# Substitutions in a minibinder against a Nocardia YbaB/EbfC protein

A phenylalanine on a helix was the landmark of the site examined on the target, a YbaB/EbfC family nucleoid-associated protein from Nocardia. The binder was a 69-residue minibinder with three helices.

Target sequence: MVSSMDELQEQVRRQLYRFQDLSDQMAAVRGRETSEDGAVTVEVDGNGALQDLRFSSAVSRMTPAEFERAVVGTSAAAARRAFERRAEIVNRFNEETAG

Starting binder: MSKTLRLTKKALERLAKARAMDKKTAKKLVYEALGDLLEDAEDSDEWDDALERIVIKLIEISEEMAKKA

The two are predicted to dock like this:
């Protein structure tokens, strides 16, 4: 009775911490990618919102078409990294619930 | 020597939300960030077109990510 209630209270407290931790991890999701020549760096959050966009001096030697491809490609890769990290966080959370 | 150009956080946030924004304003923010790095480049329609396409694609990528979330 009392020991069973104490166990339930501890389980609820642990679940509250797990949800708080999940919320923190989701808010911290970032995908960051740098192009292979180092000219472009893009960072997005878990919703794909742009958080950082950096260019090195290498962009001054690019044609407009090269620059467009580098920015678009790097942005898409950054978004993919953010999505993958988000999926990993959710998957790990679900595995902990199952155990 | 490596020179890195960064947009302000506010400019980056506006670019990410630019579907509701005037595309000219979003293009201007990207172009201003590139100005210091492209100081010797000729002002040209090819660069203007590339910058416009970049802004459009960044908006599309953000919208696609939001759908997957």
């Amino acid at each position: 009775m009392v020991s069973s209630m104490d166990e339930l209270q501890e389980q609820v407290r642990r679940q509250l911490y797990r949800f708080q931790d999940l919320s923190d991890q989701m808010a911290a999701v970032r995908g960051r990618e740098t192009s292979e020549d180092g000219a472009v760096t893009v960072e997005v959050d878990g919703n794909g919102a742009l958080q950082d966009l950096r260019f090195s001096s290498a962009v001054s030697r690019m044609t407009p078409a090269e620059f467009e491809r580098a920015v678009v490609g790097t942005s898409a890769a950054a978004a993919r990294r953010a999505f993958e990290r988000r999926a990993e966080i959710v998957n790990r959370f679900n595995e902990e619930t199952a155990g | 020597m490596s020179k890195t150009l960064r947009l302000t956080k506010k400019a980056l946030e506006r670019l990410a939300k630019a579907r509701a924004m005037d595309k000219k304003t979003a293009k201007k923010l990207v172009y201003e960030a590139l100005g210091d790095l492209l100081e010797d480049a000729e002002d040209s329609d090819e660069w203007d077109d590339a910058l416009e396409r970049i802004v459009i694609k960044l908006i599309e990528i953000s919208e696609e990510m939001a759908k997957k979330a």

All structures and effects came from comparing computed models, and none was measured. Each mutant was made from, and compared with, the best design at that point, called the template.

## The binder's helices and central loop

The substitution L7I, in helix 1, left predicted binding about the same. The starting binder had no reliable placement on the target, whereas in the mutant Ile7 grazed target Leu53. That marginal contact brought no clear advantage, and the template was kept.

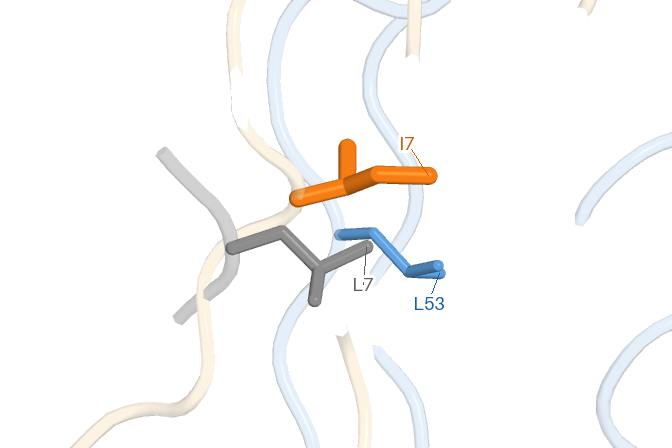
L7I beside target Leu53, with the old side chain in gray, the new one in orange and the target in blue. Only one of the repeated predictions is pictured each time, with dashes for its possible hydrogen bonds; the text counts only contacts that most of the models share.

L37A, in the loop between helices 2 and 3, was predicted to weaken binding. Alanine offers much less nonpolar surface than leucine, but neither design docked convincingly, so the loss could not be traced to a contact.

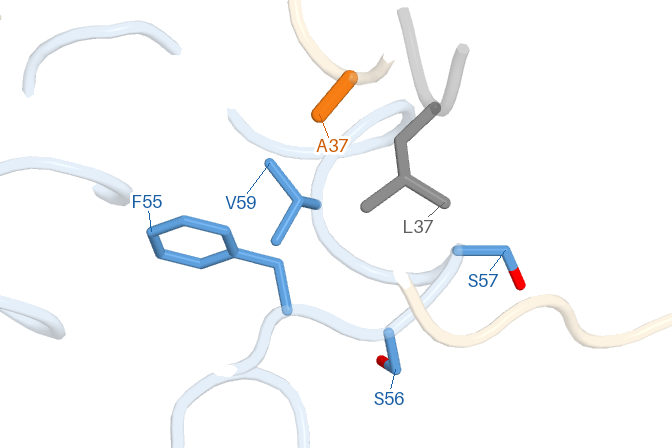
L37A with target Phe55, Ser56, Ser57 and Val59.

M65H, late in helix 3, made no appreciable difference to predicted affinity. A flexible, nonpolar side chain became a more polar ring, and the binder's position remained uncertain. Methionine was retained.

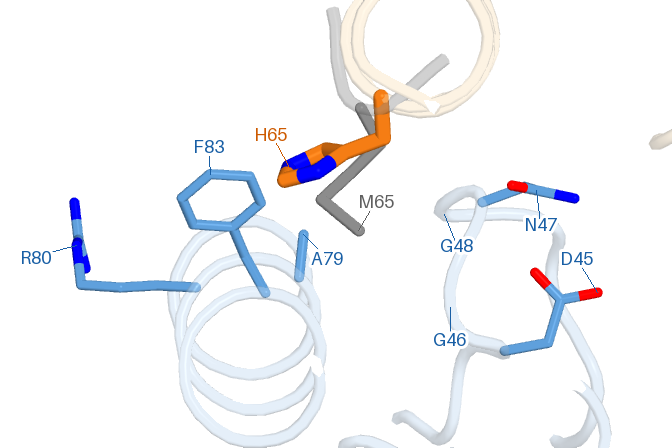
M65H with target Asp45 through Gly48, Ala79, Arg80 and Phe83.

The helix 3 pair R53F and I54K came out behind in the prediction. It moved a positive charge along by one residue and exchanged an aliphatic group for an aromatic one. With no dependable complex for either design, the two effects could not be explained or separated.

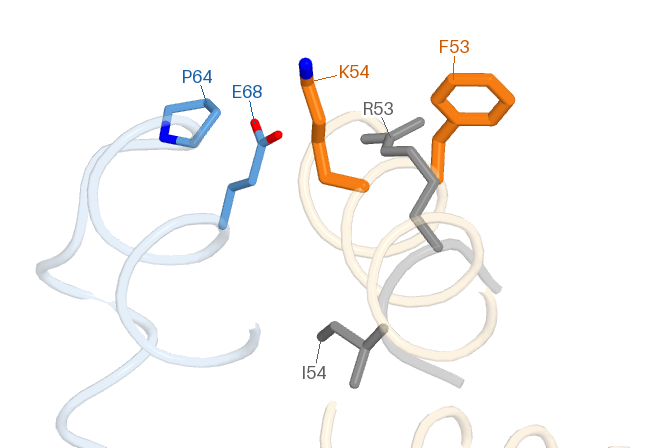
R53F and I54K with target Pro64 and Glu68.

D36P, in the central loop, gave a predicted loss. Proline removes the charge and restricts the backbone, which may have disturbed the link between the helices, but no trustworthy contacts were available to support this.

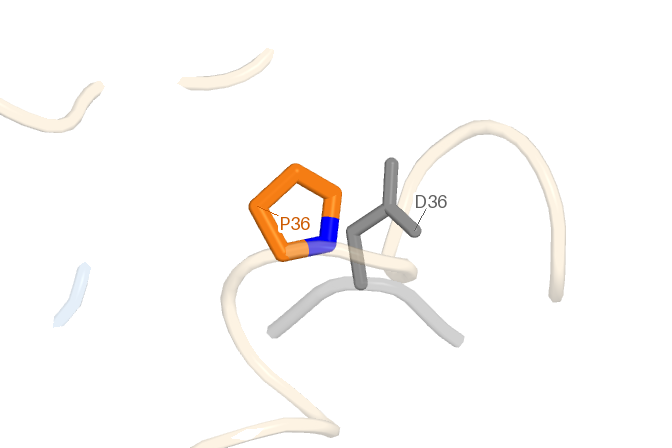
D36P, with no target residue near enough to draw.

## The chain ends and the target's strand and helix

M1S, at the binder's N terminus, was predicted to strengthen binding. The binder now took up a defined position on the target, yet the small, polar Ser1 made no consistent contact, so its own interactions did not explain the gain. This mutant became the template.

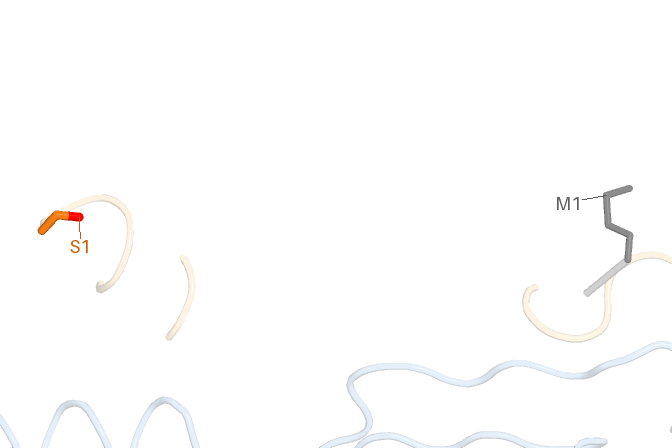
M1S, with no target residue within drawing range.

Combining D45E in helix 3 with A69Q at the C terminus had an essentially neutral predicted effect. Binder residue 45 had no stable partner as either acid. The longer Gln69 rested against target Arg86, which alanine had only brushed, while binder Leu34 lost its contact with target Phe67. These changes may have offset each other, and neither substitution was kept.

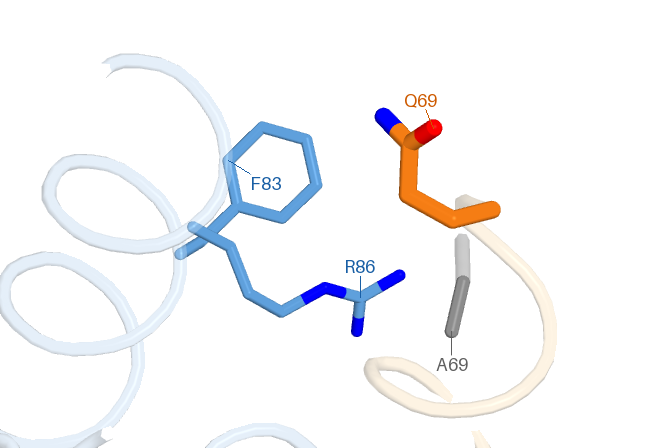
A69Q with target Phe83 and Arg86.

L37G in the central loop, together with I61W in helix 3, was predicted to diminish binding sharply. In the template, Leu37 lay against target Phe55, Ser56 and Ser57, and Ile61 against Ser75 and Ala76 of the target helix. The mutant could no longer be placed reliably. Glycine may have stripped away useful packing, or tryptophan may have been too bulky where the helices met, but the pair did not distinguish these causes.

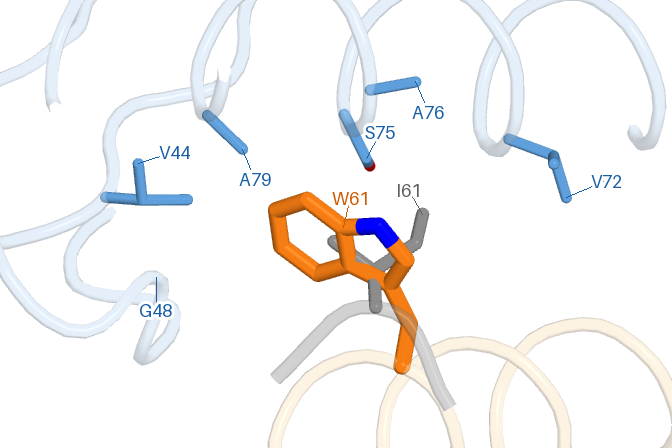
I61W with target Val44, Gly48, Val72, Ser75, Ala76 and Ala79.

Predicted affinity was higher with L5V, near the start of helix 1. Leu5 had made no persistent contact, whereas Val5 formed a main-chain hydrogen bond with the backbone of target Phe55. Similar bonds joined binder Lys3 to target Ser57 and binder Leu7 to target Leu53. Binder Arg6 also settled against target Arg54, although binder Met65 left target Phe83.

The pattern resembled pairing along a strand edge. Because β-branched valine favors an extended backbone more than leucine does, the gain plausibly arose from a change in local conformation. L5V was carried forward.

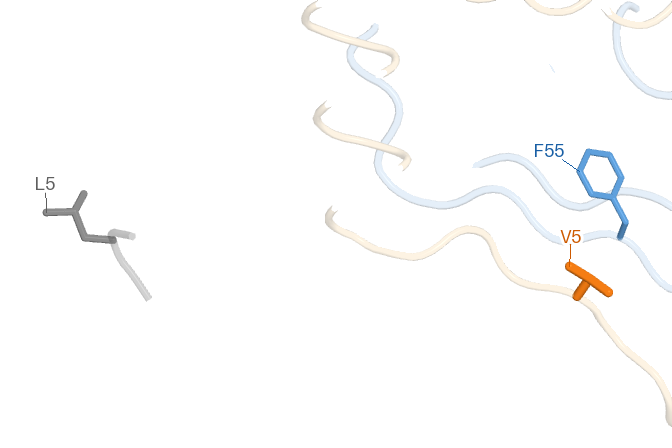
L5V with target Phe55.

## Helix 3 opposite target Phe67

L51F, in helix 3, was predicted to weaken binding. Both leucine and phenylalanine leaned on target Phe67, so the ring found no new partner. It may have fitted the space less well, although the contacts alone did not show why.

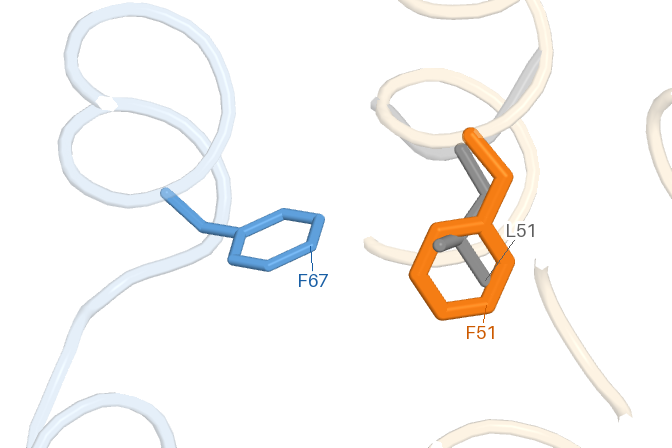
L51F with target Phe67.

The mutant carrying W47F and A50P, both early in helix 3, came out far behind in the prediction. Binder Trp47 had covered target Thr63, Pro64 and Phe67, and binder Ala50 had met target Pro64. After the change, no credible arrangement emerged. Proline lacks the amide hydrogen needed for helical hydrogen bonding and could have distorted this segment, but this mutant alone could not assign the loss.

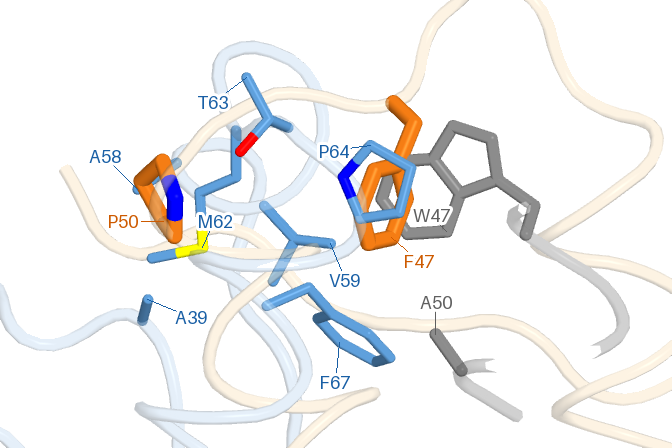
W47F and A50P with target residues including Met62, Thr63, Pro64 and Phe67.

## Along the target's strand and neighboring surfaces

T4I in helix 1 and L38I in the central loop together left predicted affinity about level. Thr4 had lightly touched target Arg54, Phe55 and Ser56. In the mutant the binder shifted, Ile4 skimmed target Gln15, and Ile38 gave up leucine's contact with target Val59.

The backbone bonds from binder Lys3 and Val5 disappeared, as did a salt bridge between binder Arg6 and target Asp52. In exchange, binder Val30, Ala33 and Ile61 gained contacts with target Leu53, Phe55 and Ala76, respectively. Nonpolar packing apparently compensated for the lost polar bonds, and the template stayed as it was.

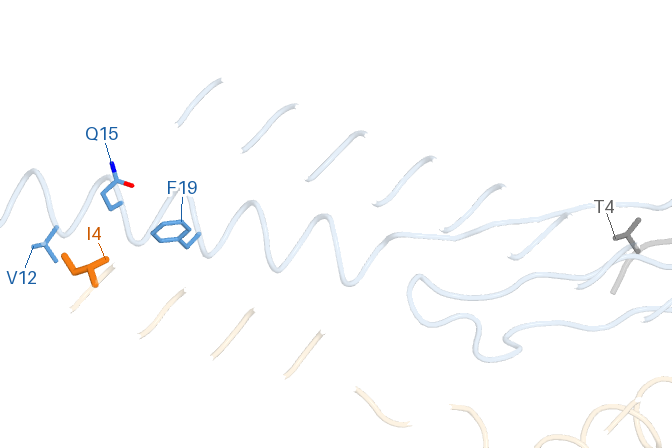
T4I with target Val12, Gln15 and Phe19.

L7I, made again on the current template, produced a predicted loss. Like leucine, Ile7 bonded to the backbone of target Leu53 and nestled against target Leu53 and Phe55, so the contacts did not account for the result. Side-chain shape may have mattered more beside the strand than in the poorly placed starting binder, where the same substitution had been neutral.

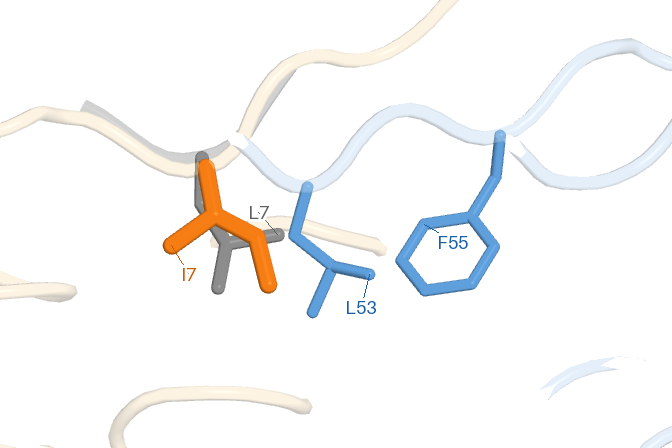
L7I with target Leu53 and Phe55.

Predicted affinity was far lower with I61S and M65E, both in helix 3. Binder Ile61 had contacted target Ser75, while binder Met65 had spanned the target's Gly46–Gly48 loop and its helical Ala79 and Ala82. The mutant had no well-defined binding position. Burying a hydroxyl or a carboxylate without a partner is costly, which could explain the loss, although neither substitution was tested alone.

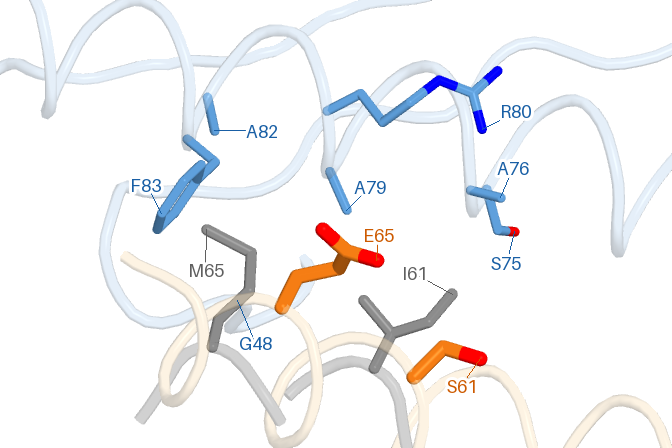
I61S and M65E with target residues including Gly48, Ser75, Ala79 and Ala82.

T4I alone was predicted to leave binding much as it was. Ile4 engaged target Val12 in place of threonine's glancing contacts around target Phe55. The backbone bonds of binder Lys3 and Val5 and the salt bridge of binder Arg6 were again lost, while binder Met21 and Leu29 reached target Leu50 and binder Val30 reached target Leu53. The two sets of contacts seemed roughly equivalent, and Thr4 was retained.

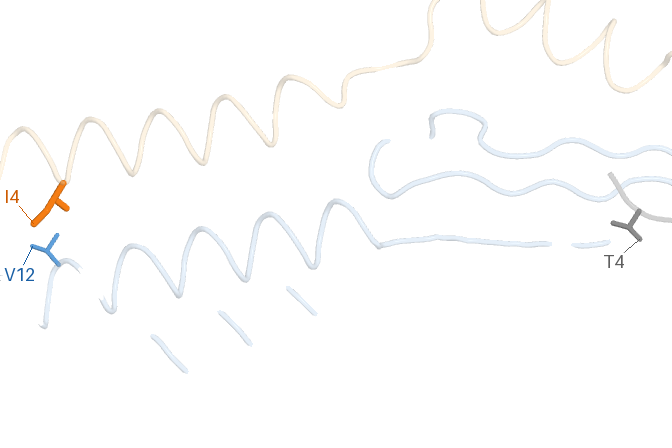
T4I with target Val12.

L37F, in the central loop, was predicted to diminish binding. The ring kept leucine's contacts with target Phe55 and Ser57 and added target Ser56 and Val59, and binder Met65 regained target Phe83. However, binder Lys3 and Leu7 lost their backbone bonds, and binder Arg6 no longer lay against target Arg54. The extra bulk may have disturbed neighboring interactions. Together with the earlier alanine result, this suggested that leucine was about the size this surface accommodated best.

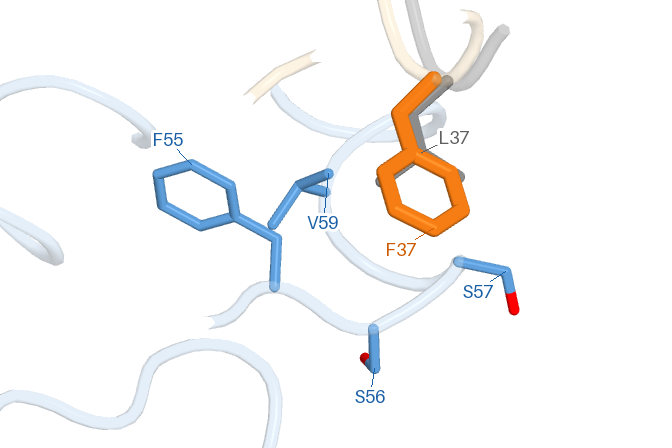
L37F with target Phe55, Ser56, Ser57 and Val59.

## Helices 1 and 3 near target Arg54 and Pro64

R6E in helix 1, combined with L51I in helix 3, gave a predicted gain. Binder Arg6 had paired with target Asp52 but had also pressed against the like-charged target Arg54. Glu6 had no lasting target contact, and Ile51 only skirted target Phe67, where leucine had made fuller contact.

The binder shifted and lost the backbone bonds from its Lys3, Val5 and Leu7. Its Met21 and Leu29 closed onto target Leu50, and its Val30 onto target Leu53. Relief of charge repulsion or a changed fit of helix 3 may have helped, but neither substitution could be credited separately. The new packing was probably not the whole explanation, since T4I had produced it without a predicted gain. Both substitutions entered the template.

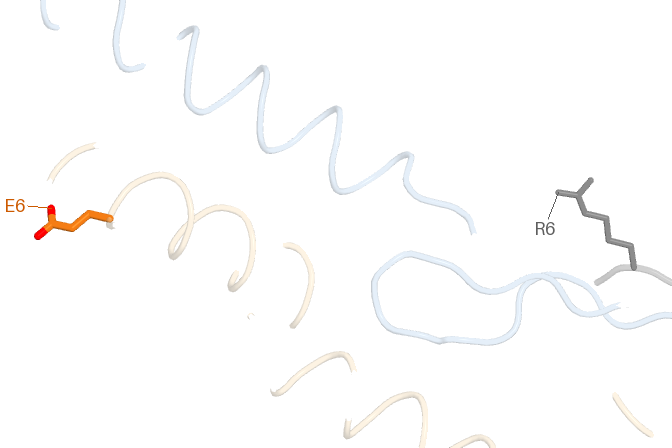
R6E, with no target residue close enough to show.

W47F alone, in helix 3, was predicted to boost binding. Phe47 kept tryptophan's contacts with target Thr63, Pro64 and Phe67 and released target Met62. Binder Asp43 and Glu46 moved against target Pro64, and binder Arg19 formed a salt bridge with target Asp45. The smaller ring may have let the binder sit closer, and the substitution was kept. This result pointed to A50P as the likelier cause of the earlier double mutant's loss, although the template had changed in between.

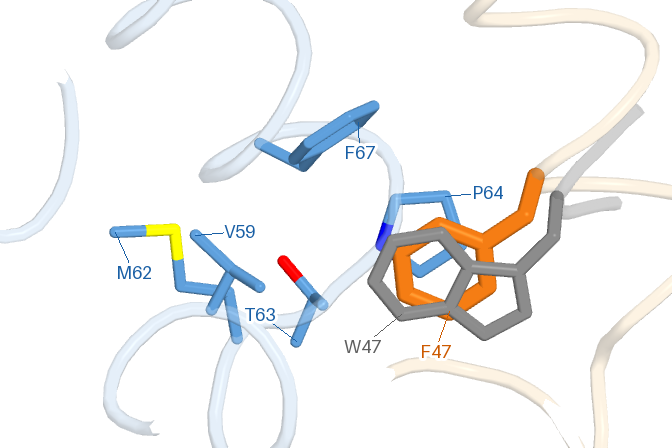
W47F with target Val59, Met62, Thr63, Pro64 and Phe67.

## The assembled interface

The best design carried M1S, L5V, R6E, W47F and L51I. It came out far ahead of the starting binder in the prediction, and its interface was modelled with confidence.

Final binder: SSKTVELTKKALERLAKARAMDKKTAKKLVYEALGDLLEDAEDSDEFDDAIERIVIKLIEISEEMAKKA

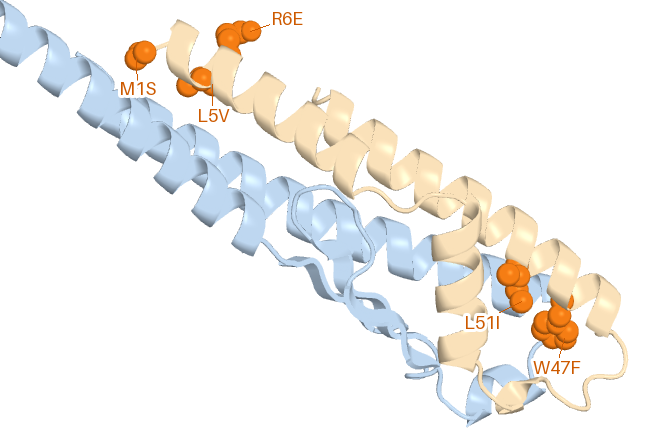
The whole final complex, with the target in pale blue, the binder in pale orange and side chains that differ from the start as orange spheres.

The predictions favored broad nonpolar coverage of the target's strand and adjoining loops. Binder Met21 and Leu29 covered target Leu50, binder Val30 and Ala33 covered target Leu53, and binder Leu34 bridged target Phe55 and Phe67. At binder position 37, facing target Phe55, Ser57 and Val59, leucine was preferred to both alanine and phenylalanine. In helix 1, binder Thr4, Leu7 and Leu12 met target Phe93, Phe19 and Met26, respectively. Backbone pairing with the strand accompanied one predicted gain but was absent from the best design.

Around target Pro64 and Phe67, the models favored phenylalanine over tryptophan at binder position 47 and an aliphatic residue over phenylalanine at 51, with binder Ile54 lying across target Phe67, Glu68 and Val71. Farther along, hydrophobic binder Ile61 and Met65 covered a patch of mostly small target residues. Polar links completed the interface, although their individual contributions were not isolated. Binder Arg19 and Arg53 paired with target Asp45 and Glu68, binder Ser62 bonded to the backbone of target Asn47, and the backbone of binder Met65 bonded to target Arg86.

The predictions argued against proline at binder position 36 and probably at 50. On the weaker evidence of paired substitutions, they also disfavored charge at binder positions 54 and 65, and either a very bulky or a small polar residue at 61. Overall, they favored intact helices presenting mostly medium-sized hydrophobic side chains, with a compact aromatic ring beside target Phe67 and arginines opposite the target's acidic residues.